The binder covered a mostly helical surface on a TetR family transcriptional regulator from Kordiimonadales, where charged and nonpolar side chains lay intermixed beside a short acidic loop. The binder was a nanobody, numbered here sequentially along its chain. All structures and effects described below were computed predictions, and none was measured.

Target sequence: MPRVARLSRADLTQAFHDVFSARGYDGASLSALAEAAGLRKATLYHHFPGGKKTMARQVLAHAGGRLRTLVLAPLHGEEDAGARLRNSLDGTALYYGGHVPVCLMNALMFGEGAFLFGPQIRTAVAVWRQGLAAALAETRFAAGDAQDEARAALDHIQGALVRCRLEGGRGPLEQALDMLRHRWS

Starting nanobody: QVQLVESGGGLVQPGGSLRLSCAASGIEDEFYVAGWYRQAPGKQRELVARSAAAEKINYADSVKGRFTISRDNDKSTVYLQMNSLKPEDTAVYYCNILEFRASPWRLEKSWGQGTQVTVSS

Computed backbone of the complex, before any changes:
């Protein structure tokens, strides 16, 4: 039957994303990934012969694409720094989608995932912080203060994501982003 | 190297419609920010529409409800549908693509050469 034909690549990627985000790399069994995709295990291997590592790599690449487009690129756009920061915060809200948003990068930073993906995740976070700091340095912040502000903002967003899981909703993330919008206006 | 070719500009009467196209070559994948900007004589270039994703689209207040940005990723083409055109929409319209590539990490900003839109009775 055409169960594979009903799910788009985007739907498959989202299903895997959700499993890795909920269980981490080590905890995401091939059975759980197949179930989330609506596939038998053999069909999963046919589409992803490199197995779980390949699936995680593709999920991270897709999430990285969304991060680059929604969050990072706006920081370097043609608008003034205030608008660039607001556009990036709006993109951040979309990047962490879903009713109870979870940070894929954090989820992958445990166990075998940290070994496999840690270097590229650390680089992505550094690029994000540096882009924020550069835009902030074009506002009321001095360069050193801009770096501290960017670091604190990313920490605040991560803390808010933890609160989202504890409370079962997006409220803490939306509150953190609204605070940053006001703070950087 | 990203290259952008705009088309679809021209002369149109007030209330008319035009569709601008921006054919892109050299983009890595669908993960780019696309925008349309315009510049009227003697004025600064201004944002008309920006699309970071299907669900993240911004419009200038002056064009909301009249203009629609869209894209066809299979053709690597970005569109601006302009309806209910007004004389104040007269400008050179520029396509912009912003890619933050990951291997290696670098920003690439690309601009088209522009296409003239003239709205005149």
């Amino acid at each position: 039957m055409p169960r594979v034909a009903r799910l788009s690549r985007a739907d498959l990627t989202q299903a895997f994303h959700d499993v890795f985000s909920a269980r981490g790399y080590d905890g995401a069994s091939l059975s759980a990934l197949a179930e989330a995709a609506g596939l038998r295990k053999a069909t999963l291997y046919h589409h992803f012969p490199g197995g779980k590592k390949t699936m995680a790599r593709q999920v991270l690449a897709h999430a990285g694409g969304r991060l680059r487009t929604l969050v990072l690129a706006p920081l370097h756009g043609e608008e003034d720094a205030g608008a660039r920061l607001r556009n990036s915060l709006d993109g951040t809200a979309l990047y962490y989608g879903g009713h109870v948003p979870v940070c894929l990068m954090n989820a992958l930073m445990f166990g075998e995932g940290a070994f496999l993906f840690g270097p590229q995740i650390r680089t992505a976070v550094a690029v994000w912080r540096q882009g924020l700091a550069a835009a902030l340095a074009e506002t009321r912040f001095a360069a050193g203060d801009a770096q501290d502000e960017a670091r604190a903002a990313l920490d605040h967003i991560q803390g808010a994501l933890v609160r989202c899981r504890l409370e079962g909703g997006r409220g803490p993330l939306e509150q953190a982003l609204d605070m940053l919008r006001h703070r950087w206006s | 190297q990203v290259q952008l070719v705009e088309s679809g500009g021209g002369l149109v009467q007030p209330g008319g419609s035009l569709r601008l196209s921006c054919a892109a070559s050299g983009i890595e994948d669908e993960f780019y920010v696309a925008g349309w900007y315009r510049q009227a004589p003697g004025k600064q270039r201004e944002l008309v529409a920006r699309s970071a994703a299907a669900e993240k689209i911004n419009y200038a207040d002056s064009v909301k409800g009249r203009f629609t940005i869209s894209r066809d990723n299979d053709k690597s083409t970005v569109y601006l549908q302009m309806n209910s055109l007004k004389p104040e929409d007269t400008a050179v319209y520029y396509c912009n693509i912003l890619e933050f590539r990951a291997s290696p990490w670098r920003l690439e900003k690309s601009w088209g050469q522009g296409t003239q839109v003239t709205v005149s009775s």

In the starting model, CDR1 lay against target residues H62 to T69, and CDR2 reached R66, L70, D90 and L94. CDR3 spread over R68, L72, A73, H76 and the helix bearing V127, while CDR and framework residues shared the loop at E78 and E79.

Replacing K with Y at position 56, in CDR2, increased predicted affinity. The lysine had rested against target L70, D90 and L94. The tyrosine kept the last two contacts, added N87 and formed a hydrogen bond with D90, while binder E55 shifted from L94 to L70. A ring tipped with a hydroxyl probably suited this partly nonpolar, partly polar patch. This candidate became the parent sequence.

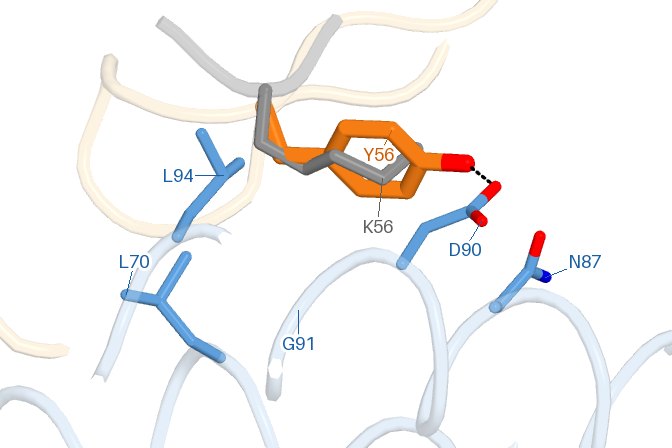
K to Y at position 56 near target N87, D90 and L94, with the old side chain gray, the new one orange and target residues blue. These views use one predicted model apiece and draw its polar contacts as dashes; the text follows the consensus of the predictions, so the two can differ.

The next candidate combined F to L at position 31 with E to K at position 55, and predicted affinity decreased sharply. No reliable bound arrangement emerged. In the parent sequence, binder F31 had covered target H62, G65 and R66, and E55 had formed a salt bridge with R66. Losing the ring or placing a positive charge near that arginine could each have been responsible.

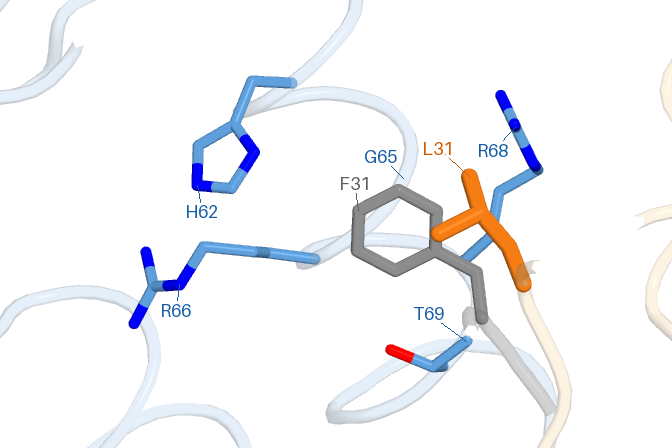
F to L at position 31, with target H62, G65, R66 and T69.

With W to Y at position 105, in CDR3, predicted affinity was essentially unchanged. The smaller ring lost target L72 but still met R68, T123, A124 and V127, apparently enough of the patch to serve. The parent sequence was retained.

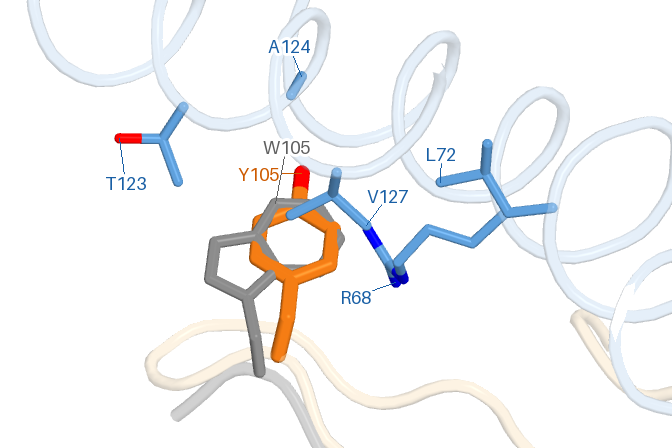
W to Y at position 105, with target R68, L72, T123, A124 and V127.

A large decrease in predicted affinity followed when Y to R at position 56 accompanied W to Y at position 105. Since the latter replacement had been neutral alone, the arginine was the likely cause. It formed a salt bridge with target D90 and a hydrogen bond with N87, so the contacts offered no obvious explanation. A flexible, charged chain may have fitted less well than a ring.

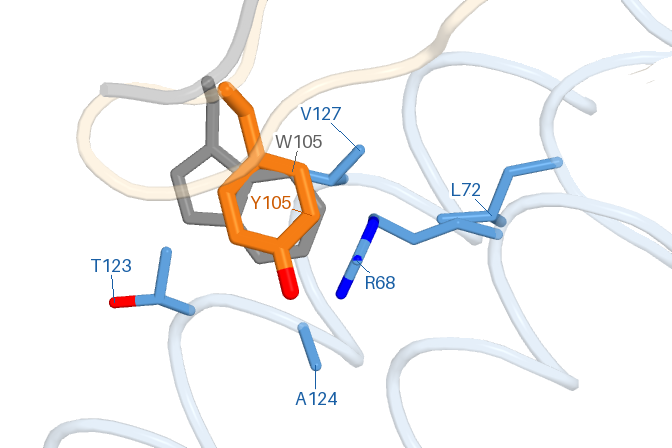
W to Y at position 105 in the double replacement, with target R68, L72 and V127.

Pairing Y to W at position 56 with R to K at position 101 decreased predicted affinity. Tryptophan still lay against target N87, D90 and L94 but made no hydrogen bond to D90. Binder residue 101 only grazed R68 in either form, although this pair alone could not apportion the loss.

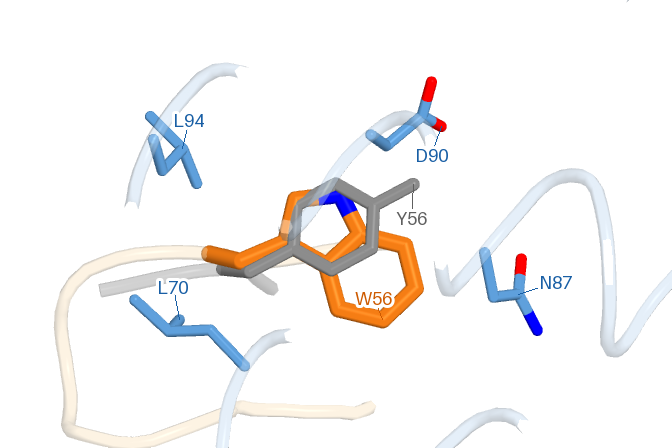
Y to W at position 56, with target N87, D90 and L94.

F to I at position 100 left predicted affinity about where it had been. Isoleucine preserved the backbone hydrogen bond to target R68 and the contacts with L72 and A73, exchanging V127 for packing against R68. An aromatic ring seemed dispensable at this CDR3 position, but the replacement was not carried forward.

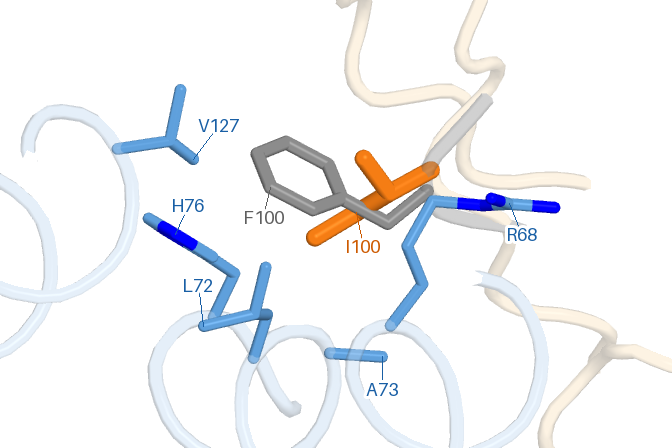
F to I at position 100, with target R68, L72, A73 and V127.

Made alone, Y to W at position 56 greatly decreased predicted affinity. The larger ring reached target P74 as well as N87, D90 and L94, yet again lacked the bond to D90. Extra surface apparently could not substitute for the hydroxyl. Why the loss had been milder alongside K101 was unclear.

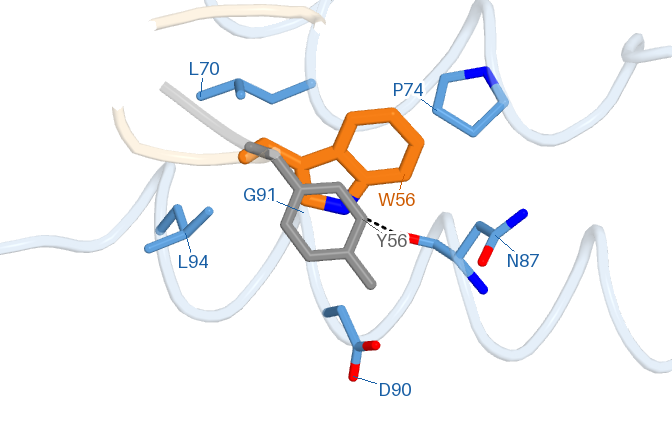
Y to W at position 56, with target P74, N87, D90 and L94.

Predicted affinity also decreased steeply with Y to I at position 32, and the complex could not be modelled with confidence. Binder Y32 had made only marginal contact with target T69 in the parent sequence, so direct contacts did not explain the result. The tyrosine may have supported the shape of CDR1.

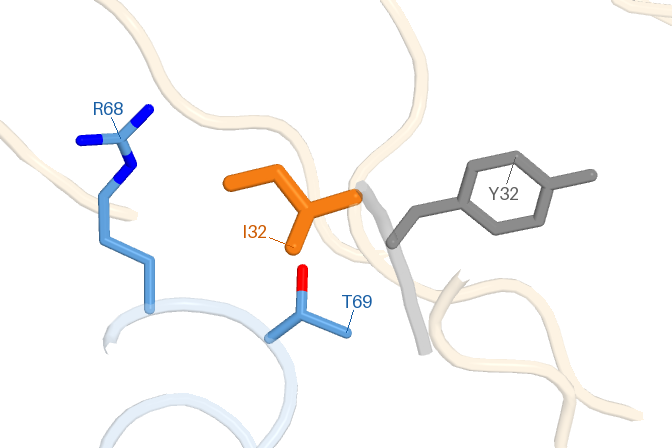
Y to I at position 32, with target R68 and T69.

Y to E at position 56, together with F to Q at position 100, produced a large decrease in predicted affinity. The binder had no dependable placement. Glutamate could have been repelled by target D90, and glutamine would have brought a polar group to the nonpolar L72 and A73, but the two effects were not separable.

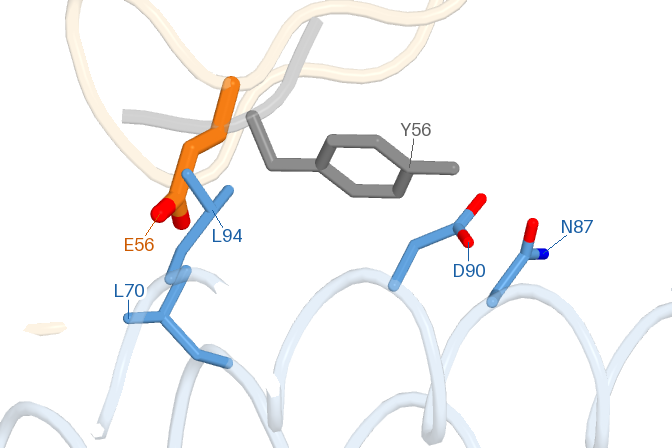
Y to E at position 56, overlaid on the parent pose, with target N87, D90 and L94.

When F was replaced by R at position 31, predicted affinity decreased markedly. The arginine kept only target G65 from the ring's former contacts, lost the backbone hydrogen bond to T69 and sat close to R68. Poorer packing and repulsion between like charges were both plausible causes.

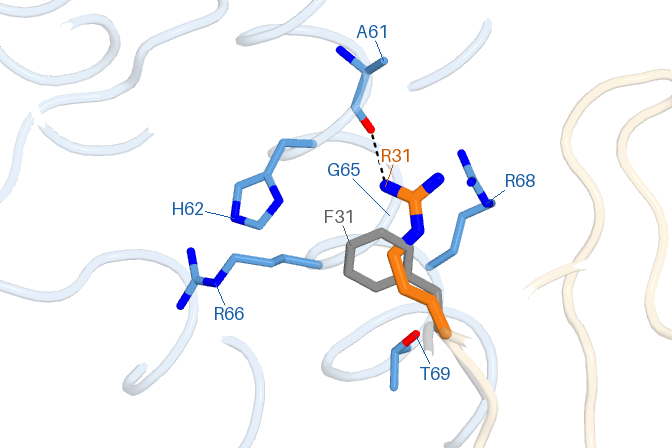
F to R at position 31, with target H62, G65, R66, R68 and T69.

K to Y at position 109 brought a steep decrease in predicted affinity. This CDR3 lysine had formed a salt bridge with target E78 and a hydrogen bond to the backbone of H76, whereas tyrosine merely brushed G77 and E78. Hydrogen bonds from binder Y37 to target E79 and from binder F31 to target T69 also disappeared, suggesting that the lysine helped to seat the whole nanobody.

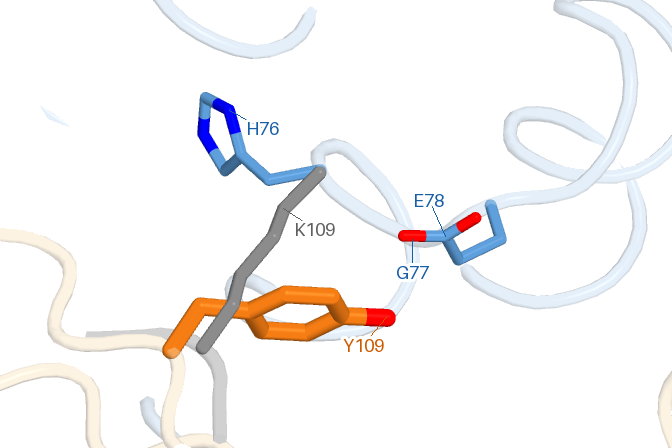
K to Y at position 109, with target H76, G77 and E78.

For the candidate carrying E to Q at position 55 and A to S at position 102, predicted affinity decreased greatly. The neutral glutamine gave up the salt bridge with target R66 and the contact with L70, and binder Y56 lost N87. Serine met R68 as alanine had. The missing charge was the more evident explanation, though it was not tested alone.

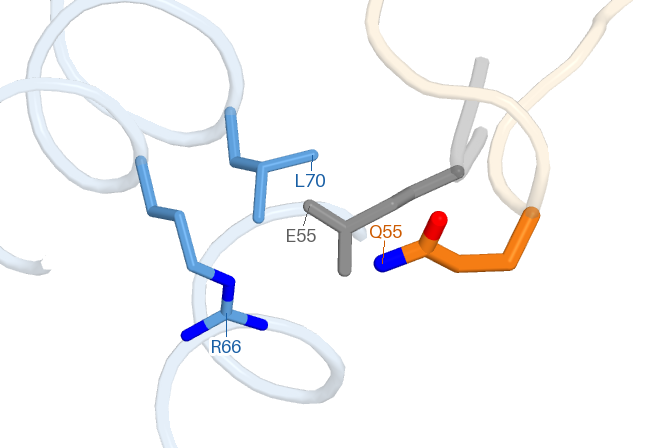
E to Q at position 55, with target R66 and L70.

F to Y at position 31 and F to W at position 100 together made no appreciable difference to predicted affinity. Binder Y31 gained a hydrogen bond to target H62 but left R66, while W100 added R68 and H76 to its packing partners. Both sites seemed to accept larger rings, unless opposing effects cancelled. The parent sequence stayed as it was.

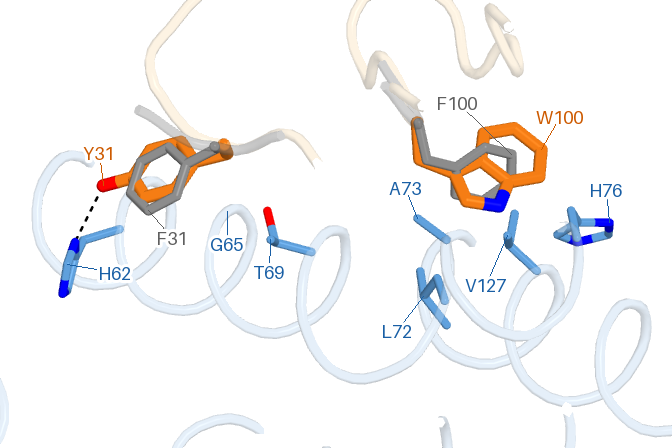
F to Y at position 31 and F to W at position 100, with target H62, G65, L72, H76 and V127.

Combining Y to F at position 56 with L to K at position 107 sharply decreased predicted affinity. Phenylalanine lay against target L70, D90, G91 and L94 without a hydrogen bond, and binder K107 met H76 as leucine had. The salt bridge from binder E55 to target R66 broke, as did hydrogen bonds to T69 and E79. This was consistent with an anchoring role for the hydroxyl, although K107 may have contributed.

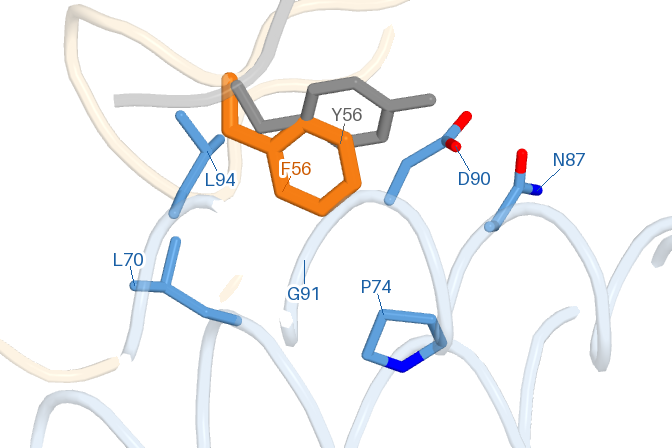
Y to F at position 56, with target L70, D90, G91 and L94.

With A to G at position 53 and A to P at position 102, predicted affinity increased. Binder residue 53 remained at the fringe of target T69, and residue 102 still rested on R68. Binder R50 and A52 gained contacts with N87 and T69 respectively, while W105 lost T123. Proline may have stiffened CDR3 and glycine may have let CDR2 settle, but neither could be credited alone. Both replacements were kept.

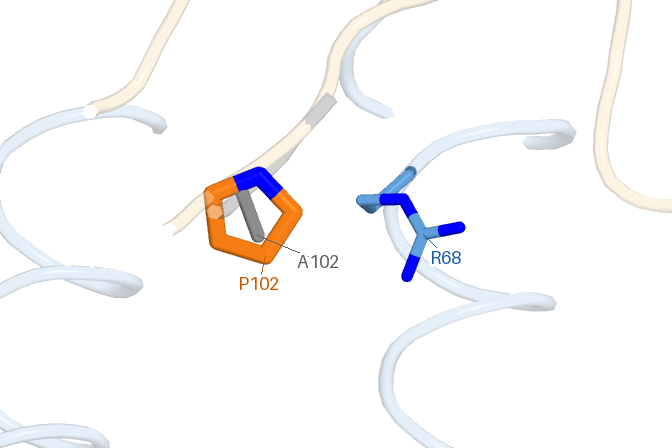
A to P at position 102, with target R68.

That candidate was the best overall. It carried G53, Y56 and P102, had a confidently modelled interface, and far exceeded the starting design in predicted affinity.

Final nanobody: QVQLVESGGGLVQPGGSLRLSCAASGIEDEFYVAGWYRQAPGKQRELVARSAGAEYINYADSVKGRFTISRDNDKSTVYLQMNSLKPEDTAVYYCNILEFRPSPWRLEKSWGQGTQVTVSS

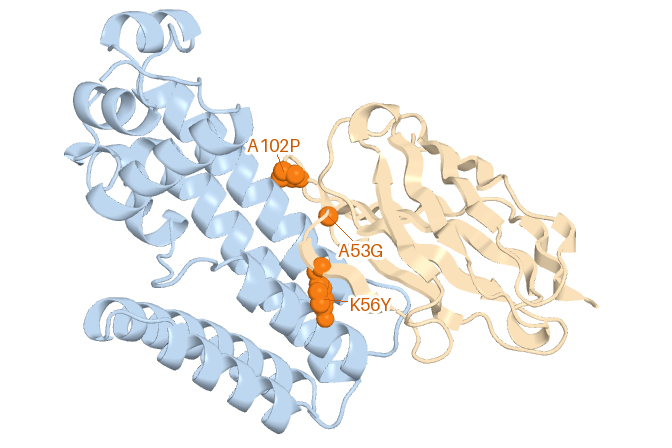
The final complex, with the target pale blue, the binder pale orange and side chains that differ from the start as orange spheres.

The predictions favored tyrosine at binder position 56, covering target N87 and L94 while bonding to D90, over every charged or aromatic alternative tried. They favored lysine at 109 facing target E78, an aromatic ring at 31 near H62 and G65, tyrosine at 32 and, on evidence from paired replacements only, glutamate at 55 facing R66. The patch around target L72 and V127 was more permissive, accepting nonpolar side chains of different sizes at binder position 100 and either tryptophan or tyrosine at 105. Glycine at 53 and proline at 102 were favored as a pair. The changes to avoid, by these predictions, were adding positive charge near target R66 and R68, removing the salt bridges to R66 and E78, and giving up the hydroxyl at binder position 56.